# Substitutions in a minibinder against a NarL/FixJ family response regulator

The target was a DNA-binding NarL/FixJ family response regulator from Streptosporangiales, possibly a single domain of it: MEAFQDPPLDDEWSSSVEQLTPRQLDVFFLLGKGMSTKQIAMRLTVTEHTVKAHTARILHVLGLESRLQAGLAAYVYKASMTGRRGESPNA

The starting binder had 90 residues: DEDDEEIEDEIEELLEELEELEEAMEMMAKAIKAFRTAEKSGDDAKVLRVMILLIFYIDRMKLTIEEIAEALEEIRRLEEREEREEREHD

Modelled complex:
Amino acid sequence: MEAFQDPPLDDEWSSSVEQLTPRQLDVFFLLGKGMSTKQIAMRLTVTEHTVKAHTARILHVLGLESRLQAGLAAYVYKASMTGRRGESPNA
Amino acid sequence: DEDDEEIEDEIEELLEELEELEEAMEMMAKAIKAFRTAEKSGDDAKVLRVMILLIFYIDRMKLTIEEIAEALEEIRRLEEREEREEREHD
């Protein structure tokens, strides 16, 4: 039993990340960097409405409840990707 | 009134940012409790994992506070513009 109720530290949402569209993945990783809806909109040259729609879809697909949870998920997911690529430093 | 709608939209953005800050604060409080529990139980691996989460939430609070400050300044600008436009309309 984990000490936290939200968000979980495990990877139960991680297999669902592959269901995100390329644009949704862009938004997902920017959320992991802590960018606001306005900052993401400027970065991707889209409206804030569009970013909010992508964020809502990300939450739905991953079974998450908040932007903060999505940000943590993206942060953990990115660390997992780095671990996979970095698993063979000299090995 | 367009000016009122712009101000209301910015206030909604501010409230969203305040909600995220509140959530980050709540998660940090939970992480502190988890840290103390893991420390007492001798679960060193859990202690290290919780410390990583604390760093994440602290960083998010810093960024969210910056966004809140920007939103408050934007609301101030919009209110000043609305007051000027109301005088011109009169």

All structures and binding outcomes here were predicted by computer, and none was measured in an experiment.

The binder's first helix ran past a charged stretch of the target that included Lys38, Glu48, Lys52 and Arg67. Its second helix lay across a mostly nonpolar patch formed by target Leu68, Gly71, Leu72 and Tyr75. Each variant was made from the best design so far, called the template. Residues below are the binder's unless assigned to the target.

1. The first variant combined Glu20Asp, Glu23Ser and Arg49Met. Glu20 had formed a salt bridge with target Arg67, Glu23 had hydrogen-bonded to target Ser66 and rested on target Leu68, and Arg49 had grazed target Leu9. Judged against the starting design, the predicted hold was far looser. No reliable binding arrangement emerged, so the contacts offered no explanation.

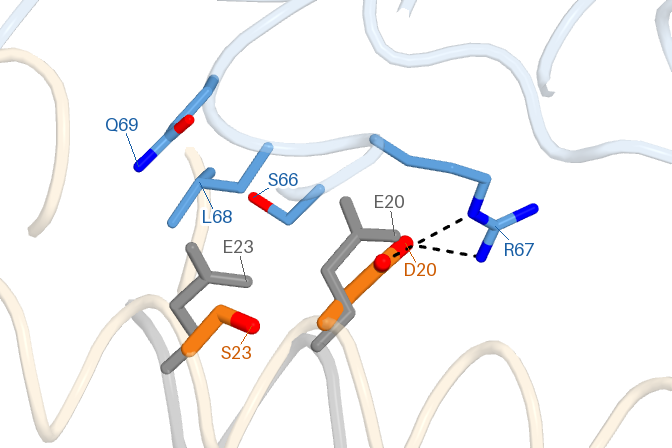
Glu23Ser and Glu20Asp near target Ser66, Arg67 and Leu68, with old side chains gray, new ones orange and target residues blue. The close-ups each come from a single predicted structure, whose polar contacts are dashed; the discussion ignores those that don't recur across predictions.

2. Glu20Asp was next paired with Glu67Asn. Glu20 had bridged to target Arg67, while Glu67 had touched target Ser36 and hydrogen-bonded to target Gln39. Introducing the pair raised predicted affinity, and this variant became the template. Asp20 kept the salt bridge, Glu16 gained one to the same arginine, and Asn67 made only faint contact. Better charge pairing may have helped, and Asp20 alone probably did not explain the previous loss.

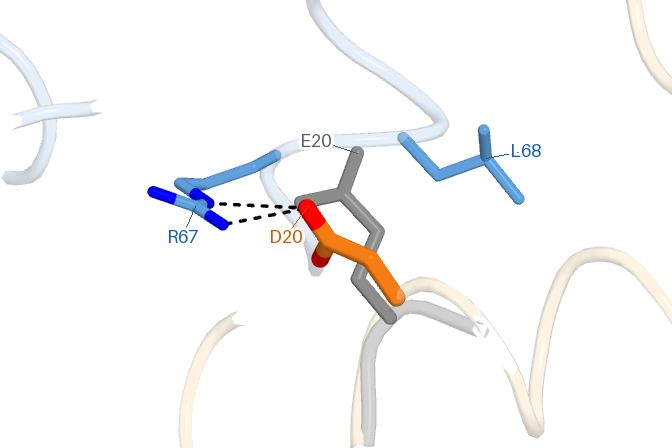
Glu20Asp beside target Arg67 and Leu68.

3. The binder was altered by Asp20Lys, Ala31Ile, Leu53Val and Asn67Glu. Asp20 had paired with target Arg67, Ala31 and Leu53 had both met target Phe4, and Asn67 had brushed target Gln39. The modelled grip was greatly loosened, and the binder could not be placed with confidence. Putting lysine opposite a positively charged arginine was one plausible cause.

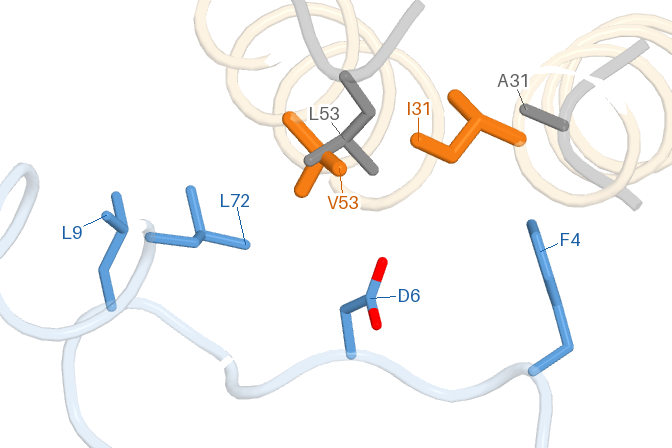
Leu53Val and Ala31Ile near target Phe4, Leu9 and Leu72.

4. Glu17Leu, Asp44Ala and Thr64Leu came together. Of the old residues, only Glu17 had a steady contact, a salt bridge to target Arg67. The predicted hold was firmer than the template's, and all three were carried forward. Leu17 only grazed target Ser36 and the other two stayed clear, although Ala24 now lay against target Leu68. The new side chains' own contacts did not explain the gain.

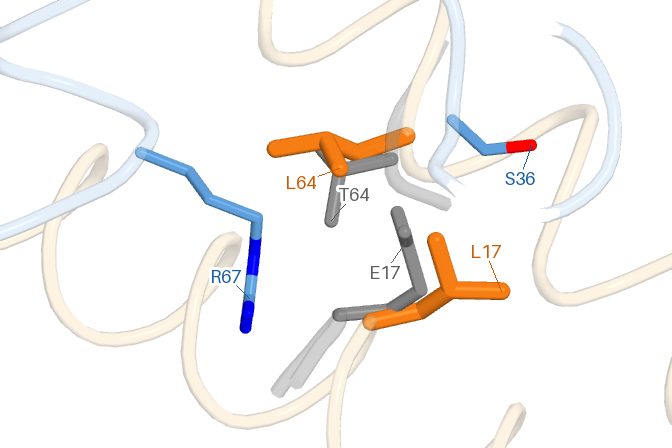
Glu17Leu and Thr64Leu with target Ser36 and Arg67.

5. This variant carried Glu16Ser, Glu23Leu, Ala31Leu and Ala34Glu. Glu16 had paired with target Lys52, Glu23 had bonded to target Ser66, and both alanines had touched target Phe4. The substitutions sharply lowered predicted affinity. Ser16 found a hydrogen bond to target Arg67, but the other three made little or no contact. Losing polar anchors and the snug fit of small residues against the phenylalanine probably outweighed that bond.

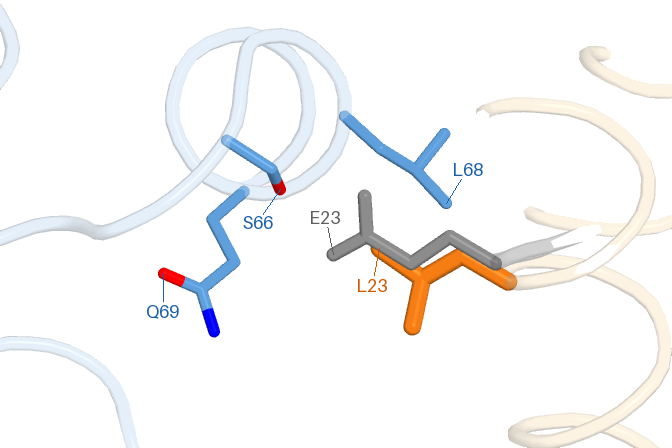
Glu23Leu beside target Ser66, Leu68 and Gln69.

6. The binder received Glu10Arg, Ile52Lys, Leu53Tyr and Phe56His. Glu10 had paired with target Lys38, Ile52 had skimmed target Tyr75, and Leu53 and Phe56 had covered nonpolar surface around target Leu72. Its computed grip was loosened. Arg10 bridged to target Glu48 but sat near the like charge of target Lys38. Tyr53 kept the leucine's partners, while His56 lost target Gly71. Repulsion and poorer nonpolar coverage may both have contributed.

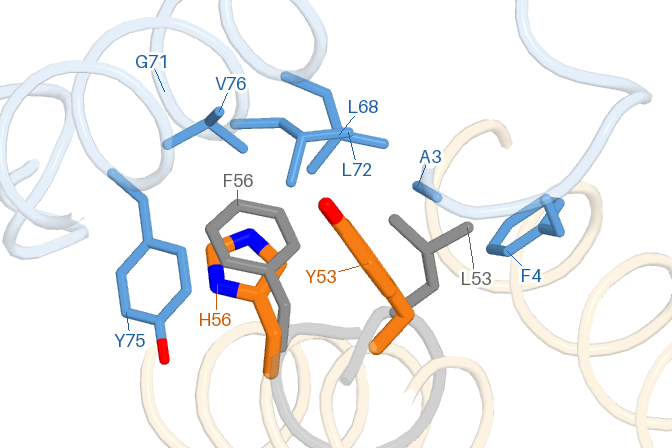
Leu53Tyr and Phe56His near target Phe4, Gly71, Leu72 and Tyr75.

7. Glu13Ile, Glu16Ala, Ala34Lys and Phe56Leu were tried together. The old residues had contacted, respectively, target Lys38, Lys52, Phe4 and the patch around Leu72. Compared with the template, the predicted hold was much weaker. No dependable complex was obtained, which left the cause open, though alanine could not have kept the salt bridge of Glu16.

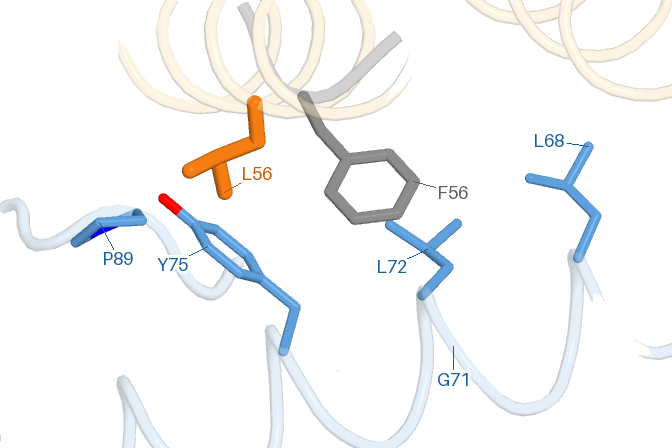
Phe56Leu near target Gly71, Leu72 and Tyr75.

8. The next substitutions were Glu13Gln, Glu16Leu and Arg60Ser. The glutamates had met target Lys38 and Lys52, and Arg60 had hydrogen-bonded to the backbone of target Leu31 and Gly32. Predicted affinity fell steeply. Leu16 made a backbone hydrogen bond with target Arg67, but Gln13 and Ser60 scarcely reached the target. Serine was probably too short to fill the space arginine left, and the lost salt bridge at 16 may have added to the cost.

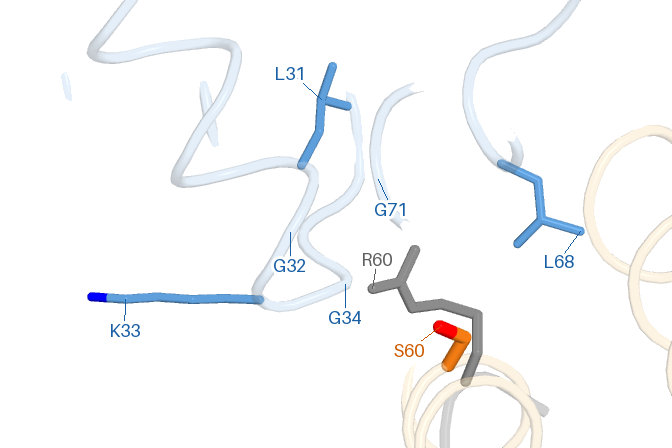
Arg60Ser near target Leu31, Gly32, Gly34 and Leu68.

9. The binder was changed by Asp3Ile, Asp9Ser, Phe56Ile and Arg60Phe. Neither aspartate had a lasting contact, Phe56 had covered target Gly71, Leu72 and Tyr75, and Arg60 had bonded to the target's backbone. The modelled grip tightened, giving a new template. The binder shifted, and Phe60 settled against target Gly32, Gly34, Leu68, Gly71, Leu72 and Tyr75. Ile56 met target Tyr75 and Val76, Ser9 bonded to target Lys38, and Glu16 left target Lys52 for target Thr37. Glycines leave room for a flat ring, so Phe60 plausibly helped, although its effect was not isolated.

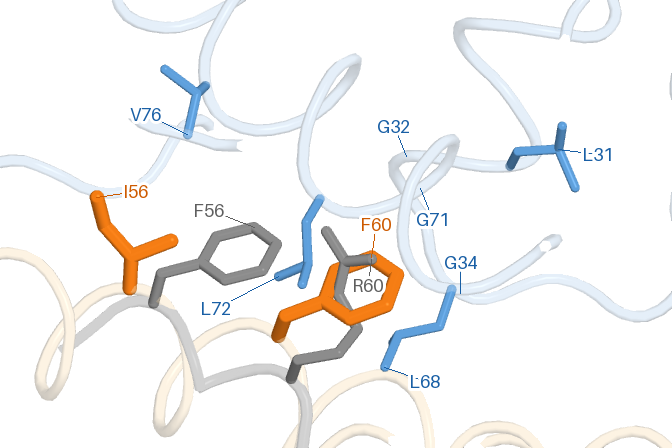
Arg60Phe and Phe56Ile near target Gly32, Gly34, Gly71 and Val76, with the old binder overlaid on the new pose.

10. This variant combined Thr37Val, Phe60Trp, Asn67His and Glu70Leu. Thr37 had brushed target Met1, Phe60 had occupied the glycine-lined patch, and Asn67 and Glu70 had hydrogen-bonded to target Gln39. Against the template, its predicted hold was far looser. Trp60 added bonds to the target's backbone and His67 still bonded to target Gln39, but Leu70 could not, and Asp59 lost its bond to target Tyr75. The larger ring may have displaced its neighbours.

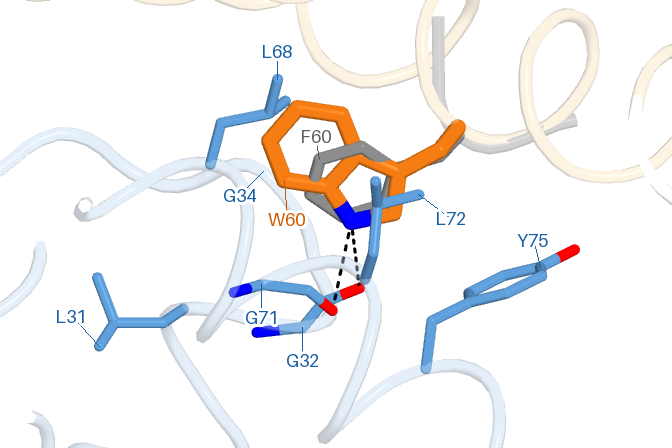
Phe60Trp among target Gly32, Gly34, Leu68, Gly71 and Tyr75.

11. Glu13Leu, Asp20Glu and Ala31Gly followed. Glu13 had bonded to target Ser36, Asp20 had paired with target Arg67, and Ala31 had lightly touched target Phe4. Introducing them greatly lowered computed affinity. Leu13 moved to target Gln39 and Glu20 kept the salt bridge, while packing changed around Met27 and Leu53. Glycine may have weakened the helix, but the contacts identified no clear cause.

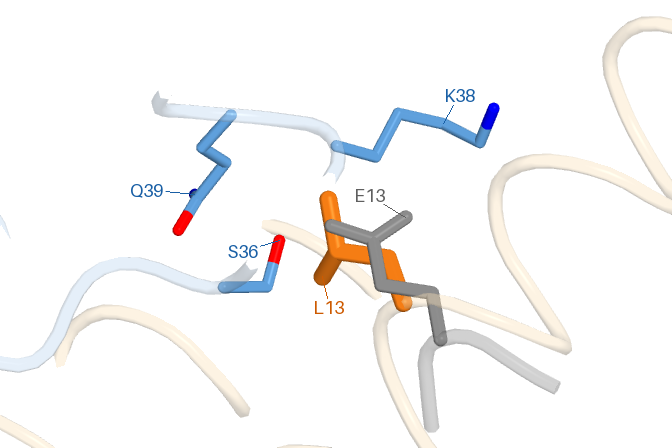
Glu13Leu near target Ser36, Lys38 and Gln39.

12. The binder was altered by Asp59Thr and Leu63Arg. Both old residues had lain against target Tyr75, with Asp59 hydrogen-bonding to it and Leu63 also touching target Lys33. The predicted grip was greatly loosened. Thr59 had no stable partner, and Arg63 only skimmed target Lys33 and Gly34. Uncovering the tyrosine and bringing a positive charge near the lysine were both likely costs.

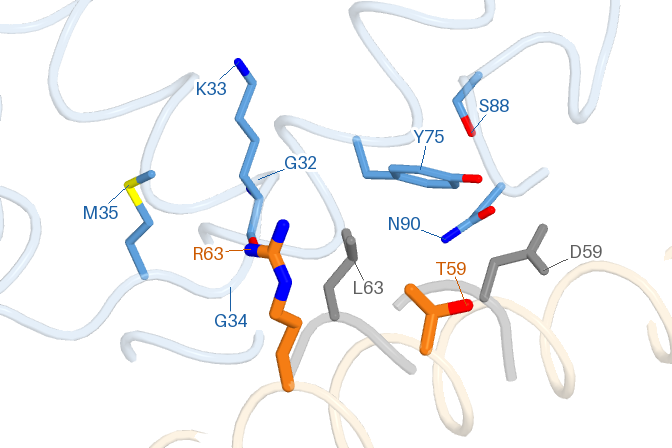
Leu63Arg and Asp59Thr near target Lys33, Gly34 and Tyr75.

13. This variant carried Leu17His, Arg49Trp and Leu63Met. Leu17 had rested on target Ser36, Arg49 had grazed target Asp6 and Leu9, and Leu63 had met target Lys33 and Tyr75. Its modelled hold was far weaker than the template's. The new residues kept similar partners, yet Leu64 lost target Gly34 and Asn67 lost its bond to the backbone of target Lys33. The harm may therefore have been indirect.

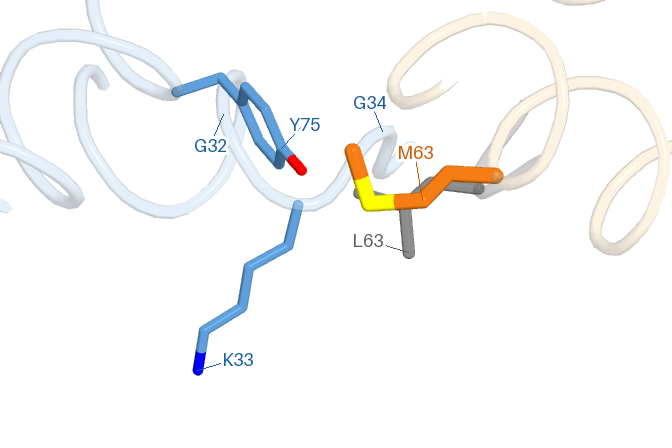
Leu63Met beside target Lys33, Gly34 and Tyr75.

14. Glu10Tyr, Glu16Lys, Glu23Gln and Leu63Val were introduced together. The glutamates had engaged target Lys38, Arg67 and Ser66, respectively, and Leu63 had spanned target Lys33 and Tyr75. Predicted affinity dropped sharply. Lys16 lost target Thr37 and Arg67 and sat near the positive target Lys52. Tyr10 and Gln23 kept only packing contacts, and Val63 fell short of target Tyr75. Removing acids that faced a basic surface probably mattered.

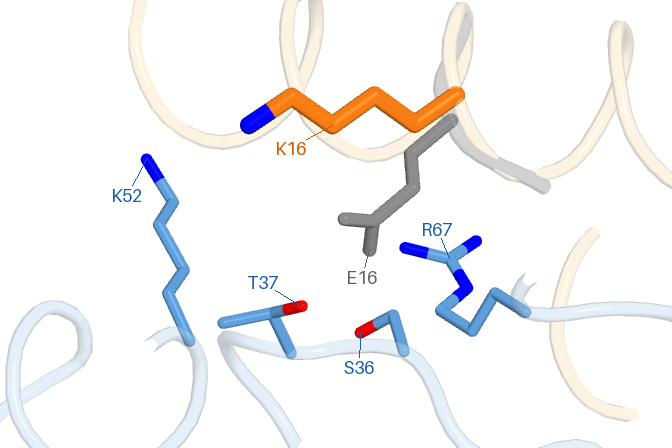
Glu16Lys near target Thr37, Lys52 and Arg67.

15. The binder received Asp4Glu, Glu16Gln, Ser41Ala and Ile56Leu. Asp4 and Ser41 had no steady partners, Glu16 had engaged target Thr37 and Arg67, and Ile56 had touched target Tyr75 and Val76. Its computed grip became much looser. Gln16 preserved the hydrogen bonds but not the salt bridge, and Leu56 lost target Val76. This suggested that charge at 16, shape at 56, or both were important.

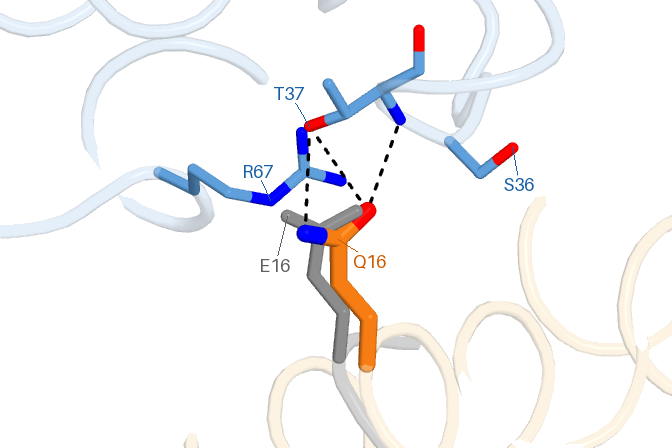
Glu16Gln beside target Ser36, Thr37 and Arg67.

16. The next variant combined Lys30Asp, Tyr57Arg and Asn67Leu. Lys30 had touched target Phe4, Tyr57 had rested on target Leu72, and Asn67 had hydrogen-bonded to target Gln39 and the backbone of target Lys33 and Gly34. Judged against the template, the predicted hold was far looser. Asp30 and Arg57 made no lasting contact, and Leu67 merely lay against target Gly34. Leucine's inability to replace the amide's bonds likely contributed.

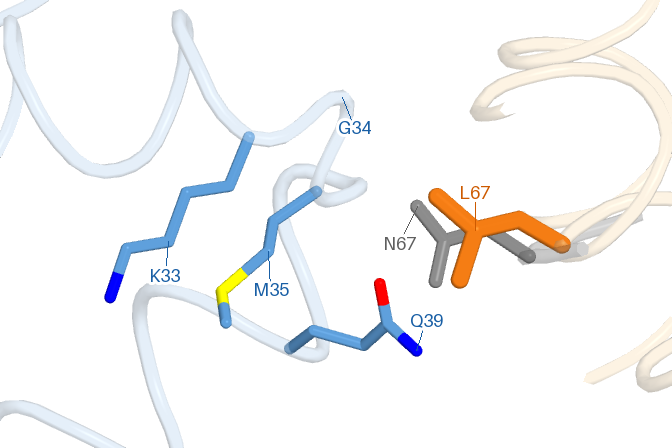
Asn67Leu near target Lys33, Gly34 and Gln39.

17. Asp1Asn, Glu13Gly, Met27Ala and Glu70Ala came together. Asp1 had no steady partner, Glu13 had bonded to target Ser36, Met27 had touched target Leu68 and Leu72, and Glu70 had bonded to target Gln39. Introducing them raised predicted affinity, and the variant became the template. The new residues made little or no contact, while Glu6 replaced Glu10 in the salt bridge to target Lys38. Smaller side chains may have let the helices settle, but the contacts did not clearly explain the gain.

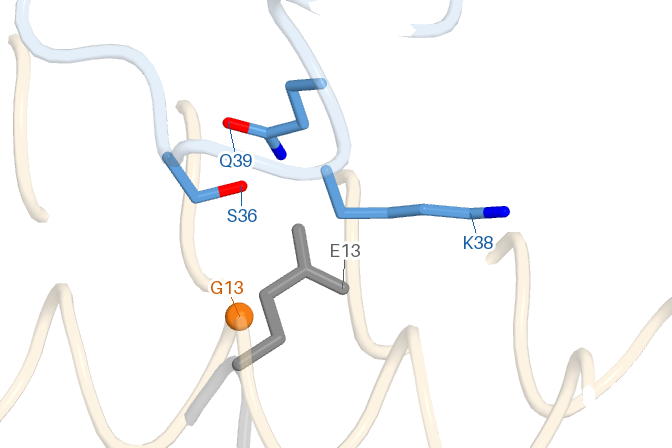
Glu13Gly near target Ser36, Lys38 and Gln39.

18. The binder was altered by Glu16Leu, Ala24Arg, Asn67Leu and Glu74Leu. Glu16 had bonded to target Thr37 and Arg67, Ala24 had met target Leu68, Asn67 had bonded to the target's backbone, and Glu74 had grazed target Met42. The modelled grip was greatly loosened, and no trustworthy placement emerged. Removing the polar anchors at 16 and 67 was a plausible reason, as was crowding by Arg24.

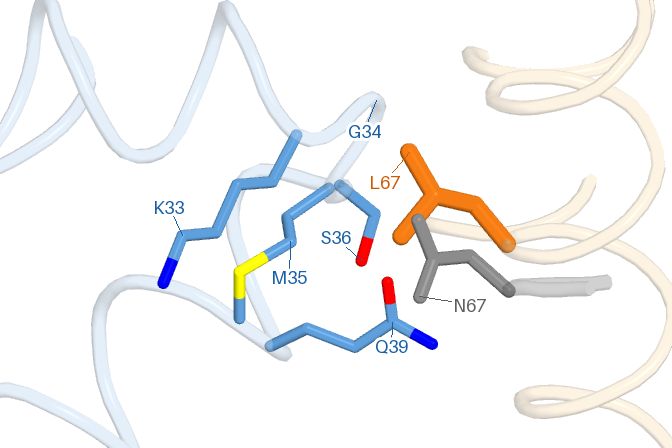
Asn67Leu near target Lys33, Gly34 and Gln39, with the variant overlaid on the earlier design's pose.

The best design was variant 17, predicted to bind far better than the start. It carried the substitutions from variants 2, 4, 9 and 17: NEIDEEIESEIEGLLELLEDLEEAMEAMAKAIKAFRTAEKSGDAAKVLRVMILLIIYIDFMKLLIENIAAALEEIRRLEEREEREEREHD

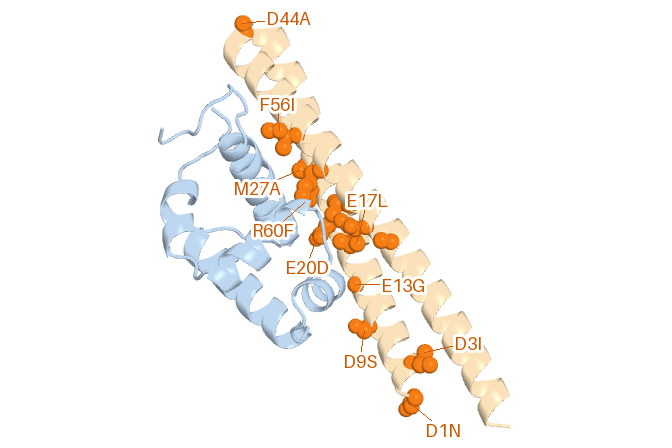
The final complex, with the target pale blue, the binder pale orange and side chains that differ from the start as orange spheres.

On the binder's second helix, the predictions favored a nonpolar centre with polar edges. Phenylalanine at 60 covered the target's glycine-lined patch, supported by Leu53, Ile56, Tyr57, Leu63 and Leu64. Asp59 hydrogen-bonded to target Tyr75, and the small amide of Asn67 suited the backbone of target Lys33 and Gly34. On the first helix, they favored Glu16 and Asp20 around target Arg67, Glu23 at target Ser66, an acid near target Lys38, and alanines at 24, 31 and 34 against target Leu68 and Phe4. Long side chains at 13, 27 and 70 appeared dispensable.

The predictions disfavored variants that replaced Glu16 or Glu23, put serine or tryptophan at 60, placed leucine at 67, or brought positive charge to 16, 20, 57 or 63. Because substitutions always came in groups, each of these preferences remained an inference.